# Mutating a nanobody against a Hymenobacter DUF3592 protein

The starting design was a 115-residue nanobody, modelled against a proline-rich patch of loops on a DUF3592 domain-containing protein from an unclassified Hymenobacter. All structures and binding outcomes here are predictions, with no experimental measurements behind them.

Target sequence: MSGFWAAVREVWLEAPLKYTITLLGLSGFVGYGFYNYYVRGGKLRQQHHYAIATVYKTHWSLKSGKFADSRYTVLGREYEVSADADKLAGQQLVGRRFIVEFYPPDPTIDYLRLDIPVPDSIRAAPPGGWAQPPFYWPGD

Starting nanobody: QVQLQESGGGLVQAGGSLRLSCAVSGISVSTSDLYWYRQAPGKQRELVAIIYPSGYTGYADSAKGRFTISRDNTKNTVYLQMDNLKPEDTAVYYCNALHRADEYWGQGTQVTVSS

The two are predicted to dock like this:
């Protein structure tokens, strides 16, 4: 009988710690998701410039399908940005150029527009990007 | 007809200061990206500074801490304050305005820093 009660007490003493660790982990995950959605997205919506991102590779995610990985330069520094490329899964993407929206105070806050390819007539972006769209695209 | 005209260049001794001005007409400085570039003899034109429509500024490494870009929207004018000048800052300085894909250049102003 004593072993049973000792086992019950150990389970009850350990359960609050396991729940506490789980809640801290979940709170951190939710806080990270909130930061990414509202804070980073909010800055990009408040202010952004346009640059040219060039796809340098594609890869497959276990859960998400095809991704395009691209690079662009702002004021002499290189940045990387990726986007879901499932709608373009049948196309050769490496070497293709697309519009990227970036936040000038911190270009690591960016968004790759795989729906907006850059025409061959536009060869390069200015060092600081464009403040306004460099060409017309419909359906924004 | 967009026009950019630089002024304020000249000869200055090392450690001195100059303020360049760029008077802009035909477009608003408040809605354009405004740049300062420079080109020393025998070298490629290089970025010095940018001011974005939001007022955020960027600088090349050679200019950080010594040069300040600013603008006056009511005068439609962009400035470059250059402090602690060095002989290697000797160049023709150009004002550049960018609106969408349209790019406009001034004629440049000579800055010469003697040792």
């Amino acid at each position: 009988m004593s072993g049973f009660w000792a086992a019950v007490r150990e389970v009850w003493l350990e359960a609050p710690l396991k729940y506490t660790i789980t809640l801290l982990g979940l709170s951190g995950f939710v806080g990270y998701g909130f930061y990414n959605y509202y804070v980073r997205g909010g800055k990009l919506r408040q202010q952004h410039h346009y640059a040219i991102a060039t796809v340098y590779k594609t890869h497959w995610s276990l859960k998400s399908g095809k991704f395009a990985d691209s690079r662009y330069t702002v004021l002499g520094r290189e940045y990387e940005v990726s986007a879901d490329a499932d709608k373009l899964a049948g196309q050769q993407l490496v070497g293709r150029r697309f519009i990227v929206e970036f936040y000038p105070p911190d270009p690591t806050i960016d968004y790759l527009r795989l729906d907006i390819p850059v025409p061959d007539s536009i060869r390069a972006a200015p060092p600081g990007g464009w403040a306004q769209p460099p060409f017309y695209w419909p359906g924004d | 007809q967009v026009q950019l005209q630089e002024s304020g260049g000249g000869l200055v001794q090392a450690g001195g200061s100059l303020r360049l001005s760029c008077a802009v007409s035909g477009i608003s400085v408040s809605t354009s990206d405004l740049y300062w570039y420079r080109q020393a003899p025998g070298k490629q034109r290089e970025l010095v500074a940018i001011i974005y429509p939001s007022g955020y500024t960027g600088y090349a490494d050679s200019a950080k801490g010594r040069f300040t870009i600013s603008r006056d929207n009511t005068k439609n004018t962009v400035y470059l304050q250059m402090d602690n000048l060095k002989p290697e800052d000797t160049a023709v300085y150009y004002c550049n305005a960018l609106h969408r894909a349209d790019e406009y250049w001034g004629q440049g102003t000579q800055v010469t820093v003697s040792s």

Numbering is sequential along each chain rather than antibody-style. In CDR1, Asp33 hydrogen-bonded to target His49, a strand residue, while Tyr35 lay against target Pro127. CDR2 set Tyr52 and Tyr56 against target Pro104, and CDR3 reached target Pro126, Gln132 and Pro134. Each mutant was made from, and compared with, the best design so far: the incumbent.

1. In CDR3, leucine 98 went to glutamine and arginine 100 to tyrosine. They had touched target Pro126 and Gln132, respectively. Interaction was predicted to be favoured, and this mutant became the incumbent. Both contacts survived, while Gln98 added target Trp130 and the Tyr100 backbone hydrogen-bonded to target Gln132. A closer fit along this loop may explain the gain, though neither mutation was tested alone.

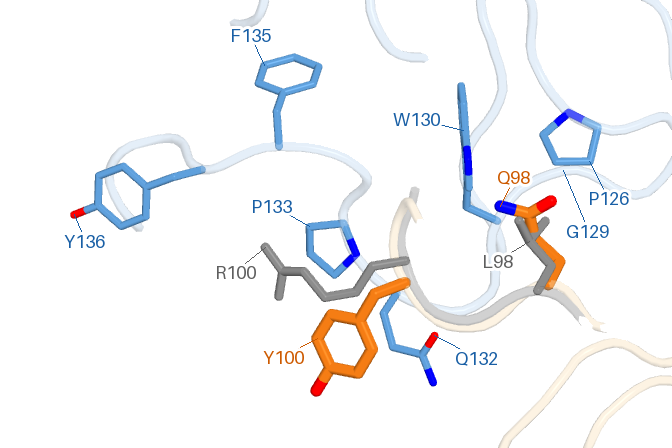
Leucine 98 to glutamine and arginine 100 to tyrosine, with old side chains gray, new ones orange, and target residues including Pro126, Trp130 and Gln132 blue. In every panel, a dashed line is a polar contact in that particular model; the text goes by what most predictions agree on, which may be fewer bonds.

2. Aspartate 33 went to alanine and tyrosine 52 to leucine. The aspartate had hydrogen-bonded to the target's His49 and Ala131 backbone; the tyrosine had met target His49, Pro104 and Gly128. Modelled binding was severely impaired. No reliable pose emerged, perhaps because a polar anchor and a broad ring disappeared together.

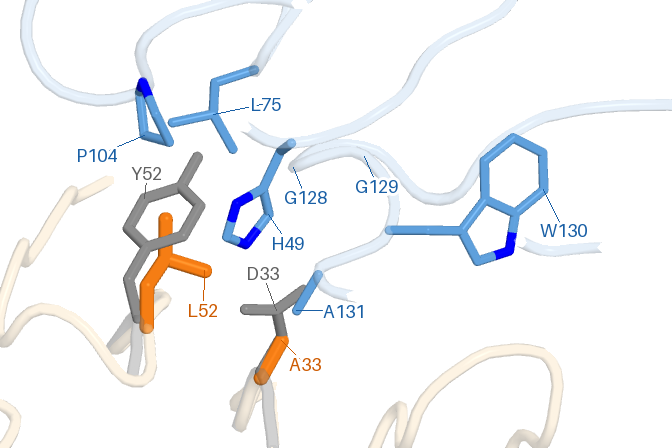
Aspartate 33 to alanine and tyrosine 52 to leucine, overlaid on the earlier pose near target His49, Pro104 and Gly128.

3. Glutamine 98 to tyrosine and alanine 101 to phenylalanine altered CDR3 where it met target Pro126, Trp130 and Pro134. The pair greatly hindered predicted binding. The nanobody could not be placed with confidence, so crowding by the two rings was only a possible explanation.

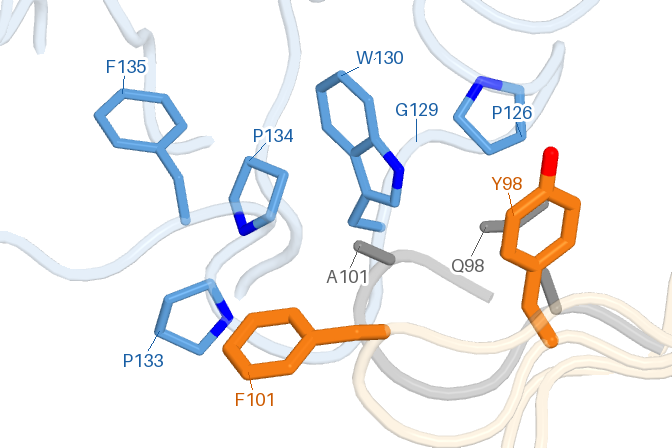
Glutamine 98 to tyrosine and alanine 101 to phenylalanine, near target Pro126, Trp130 and Pro134.

4. In CDR2, tyrosine 52 went to leucine and tyrosine 56 to valine. Both had rested on target Pro104, the latter also on Pro105. Computed binding deteriorated sharply, leaving the pose uncertain. Aromatic faces pair well with proline rings, and smaller, branched side chains may have been poor substitutes.

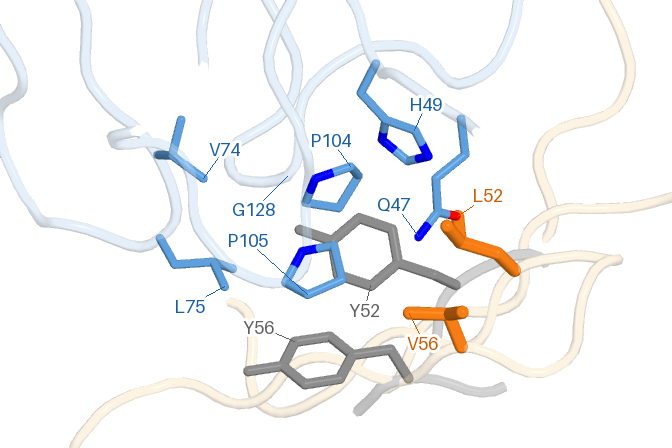
Tyrosine 52 to leucine and tyrosine 56 to valine, near target His49, Pro104 and Pro105.

5. Tyrosine 35 went to arginine and CDR2's serine 54 to proline. They had hydrogen-bonded to the target's Gly128 backbone and Gln47, respectively. Expected binding went down steeply, with no dependable pose. Arginine may have fitted the ring's site badly, while proline lacks serine's hydroxyl and constrains the backbone.

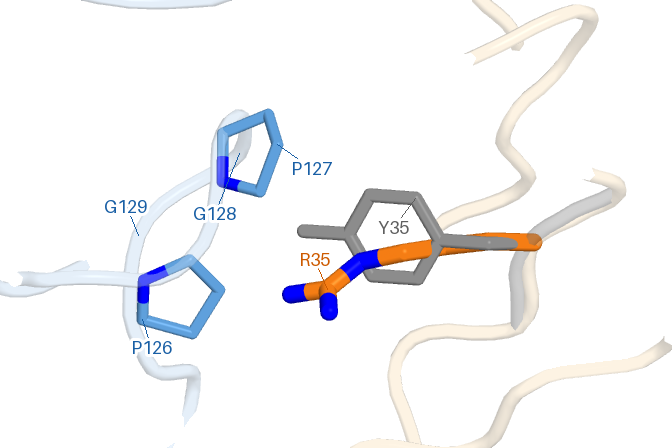
Tyrosine 35 to arginine, overlaid on the earlier pose near target Pro127 and Gly128.

6. Tyrosine 35 to glycine removed the ring beside target Pro127, while glutamine 98 to leucine restored the original residue beside target Pro126. This seemed to diminish predicted affinity greatly, and the pose was unresolved. Since the starting design had accommodated leucine, the missing ring was the likelier cause.

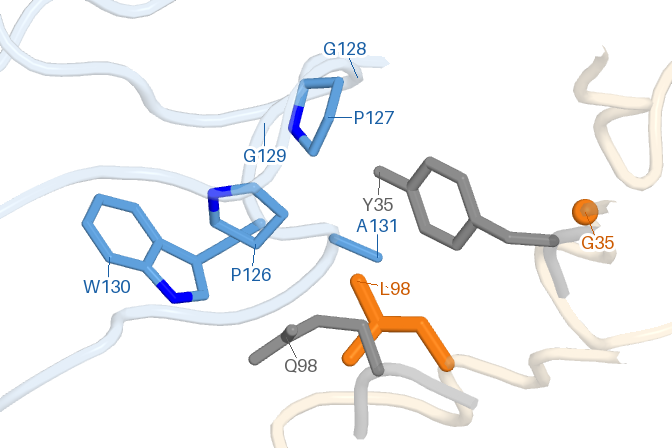
Tyrosine 35 to glycine and glutamine 98 to leucine, near target Pro126, Pro127 and Trp130.

7. Tyrosine 56 went to leucine and glutamine 98 to methionine. The former had covered target Pro104 and Pro105, the latter target Pro126 and Trp130. Interaction was predicted to be disfavoured. Both replacements kept those partners, but hydrogen bonds from binder Asp33 to target His49 and binder Ser54 to target Gln47 vanished, suggesting a shift in how the nanobody sat.

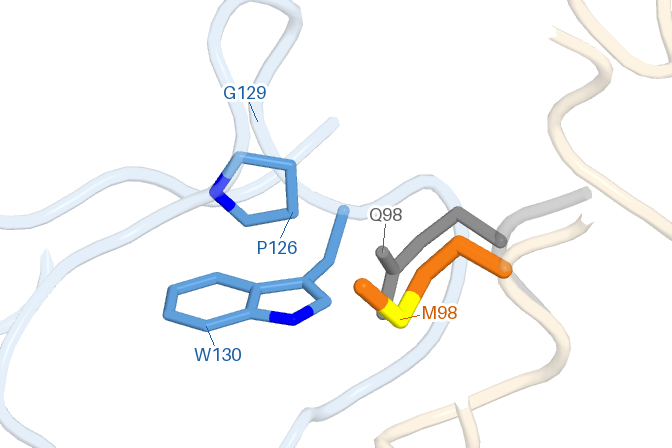
Glutamine 98 to methionine, near target Pro126, Gly129 and Trp130.

8. Tyrosine 35 to phenylalanine came with glutamine 98 to arginine. The tyrosine had bonded to the target's Gly128 backbone, and the glutamine had touched target Pro126 and Trp130. The mutant was heavily impaired in computed binding and lacked a trustworthy pose. The missing hydroxyl, the added charge or both could have been responsible.

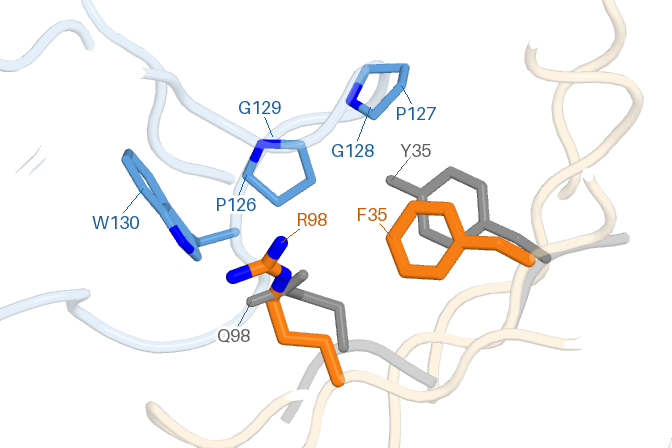
Tyrosine 35 to phenylalanine and glutamine 98 to arginine, near target Pro126, Gly128 and Trp130.

9. Glutamine 98 went to phenylalanine and tyrosine 100 to histidine, changing the residues against target Pro126, Trp130 and Gln132. This strongly hindered modelled binding. New contacts could not be assigned, but the result echoed mutant 3, hinting that position 98 had little room for a ring.

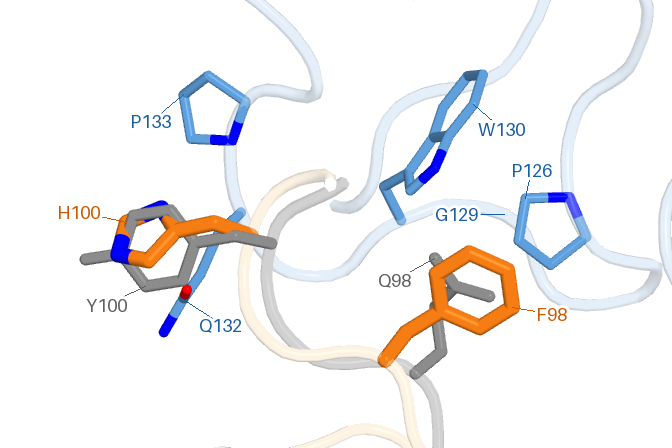
Glutamine 98 to phenylalanine and tyrosine 100 to histidine, near target Pro126, Trp130 and Gln132.

10. Tyrosine 56 went to arginine and alanine 101 to glycine. The ring had lain across target Pro104 and Pro105, the alanine against target Pro134. Predicted binding deteriorated drastically, without a clear pose. Both mutations plausibly gave up nonpolar surface suited to prolines.

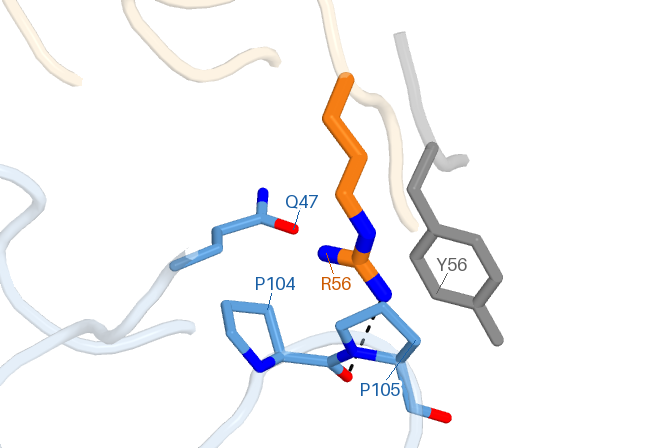
Tyrosine 56 to arginine, near target Gln47, Pro104 and Pro105.

11. Aspartate 33 to glycine and serine 54 to leucine replaced hydrogen-bond partners of target His49, Ala131 and Gln47. Computed binding went down. Gly33 made no lasting contact, and Leu54 simply leaned on target Gln47. Extra packing between binder Tyr35 and target Gly128 apparently could not repay the lost bonds.

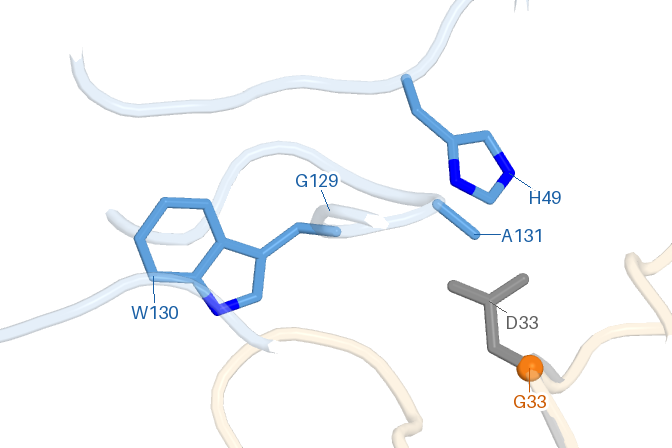
Aspartate 33 to glycine, near target His49 and Ala131.

12. Tyrosine 35 went to threonine and tyrosine 100 to tryptophan. The first had engaged target Pro127 and Gly128, the second target Gln132. Expected affinity seemed greatly diminished, and no convincing placement was found. Threonine was probably too short to replace tyrosine, although tryptophan's bulk may also have mattered.

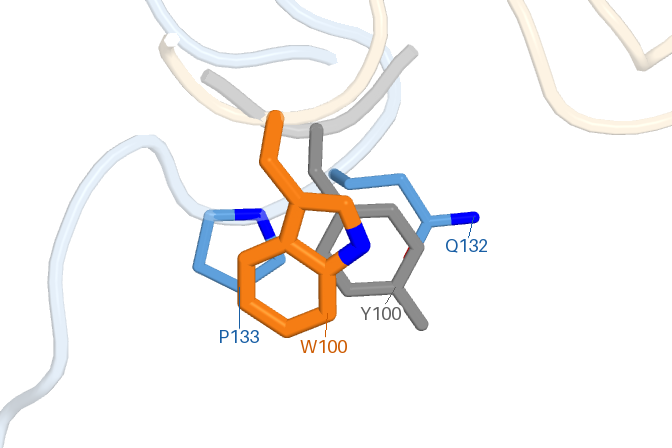
Tyrosine 100 to tryptophan, near target Gln132 and Pro133.

13. CDR1's threonine 31 went to alanine, and CDR2's proline 53 to alanine. The threonine's backbone had bonded to target Gln132, while the proline grazed target His49 and Ala131. Interaction was predicted to be favoured, making this the incumbent. Neither alanine held a steady contact. Binder Asp33 gained packing against target His49, and binder Asp61 formed a salt bridge with target Arg77, but contact with target Trp130 and hydrogen bonds to target Ala131 and Gln132 were lost. This mixed exchange did not clearly explain the gain.

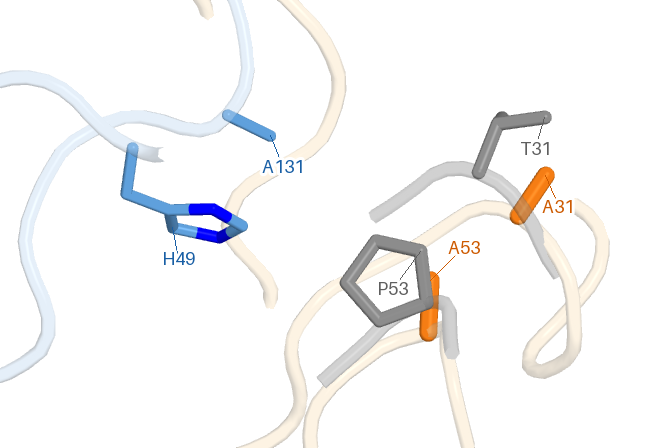
Threonine 31 to alanine and proline 53 to alanine, near target His49 and Ala131.

14. Aspartate 33 went to asparagine and tyrosine 56 to histidine. The aspartate had held target His49, the tyrosine target Pro104 and Pro105. Modelled binding was impaired. Asn33 bonded to the target's His49 and Gly129 backbone, and the lost links to target Trp130 and Gln132 returned. However, His56 reached only target Pro105, and binder Tyr52 lost its bond to target Gly128. Those losses, or the missing negative charge, may have outweighed the gains.

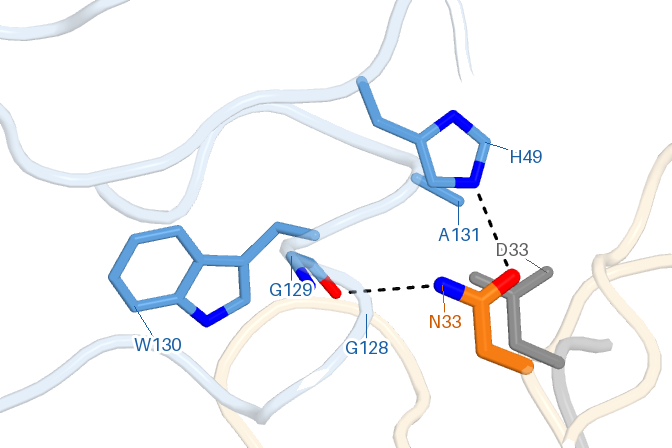
Aspartate 33 to asparagine, near target His49 and Gly129.

15. Tyrosine 52 went to phenylalanine and alanine 53 to aspartate. The tyrosine had touched target His49 and Pro104 and bonded to the Gly128 backbone; the alanine had no regular partner. The pair helped predicted binding and was kept. Phe52 lost the hydrogen bond but retained the packing and added target Leu75, while Asp53 only brushed target His49 and Ala131. Links to target Trp130 and Gln132 returned, although the salt bridge and binder Leu47's contact with target Leu75 disappeared. A less polar ring may have suited this site, but the aspartate could also have contributed.

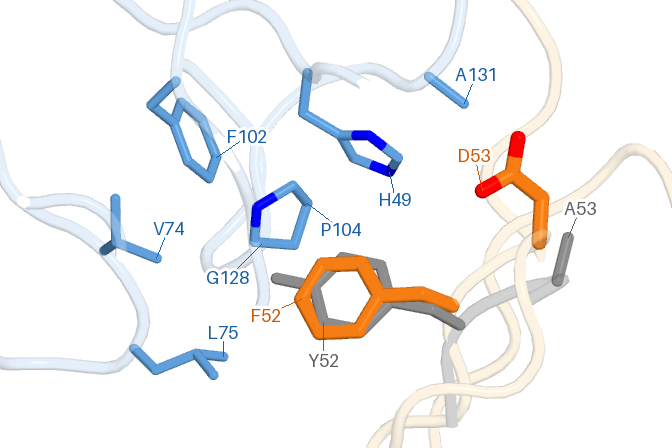
Tyrosine 52 to phenylalanine and alanine 53 to aspartate, near target His49, Leu75, Pro104 and Gly128.

Mutant 15 was the best design overall, predicted to bind far better than the start. Its net mutations were threonine 31 to alanine, tyrosine 52 to phenylalanine, proline 53 to aspartate, leucine 98 to glutamine and arginine 100 to tyrosine.

Final nanobody: QVQLQESGGGLVQAGGSLRLSCAVSGISVSASDLYWYRQAPGKQRELVAIIFDSGYTGYADSAKGRFTISRDNTKNTVYLQMDNLKPEDTAVYYCNAQHYADEYWGQGTQVTVSS

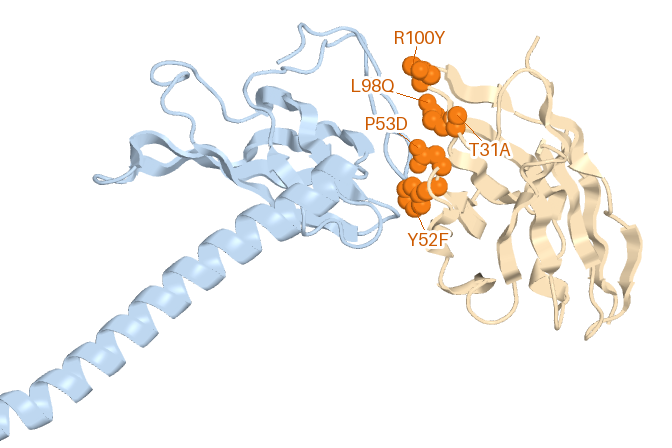
The final complex, with the target pale blue, the binder pale orange and side chains that differ from the start as orange spheres.

For this target, the predictions favoured aromatic rings against its prolines: binder Tyr35 on Pro127, Phe52 between Pro104, His49 and Leu75, and Tyr56 across Pro104 and Pro105. They also favoured short polar partners, with binder Asp33 bonding to target His49 and Ser54 to target Gln47. In CDR3, the preferred set was slender Gln98 against target Pro126 and Trp130, Tyr100 along target Gln132, and small Ala101 against target Pro134.

Because mutations came in pairs, each individual preference remains an inference. With that caution, the predictions argued against replacing binder Tyr35 or Tyr56, removing the ring at 52, stripping the polar groups from 33 and 54, or putting an aromatic residue or arginine at 98.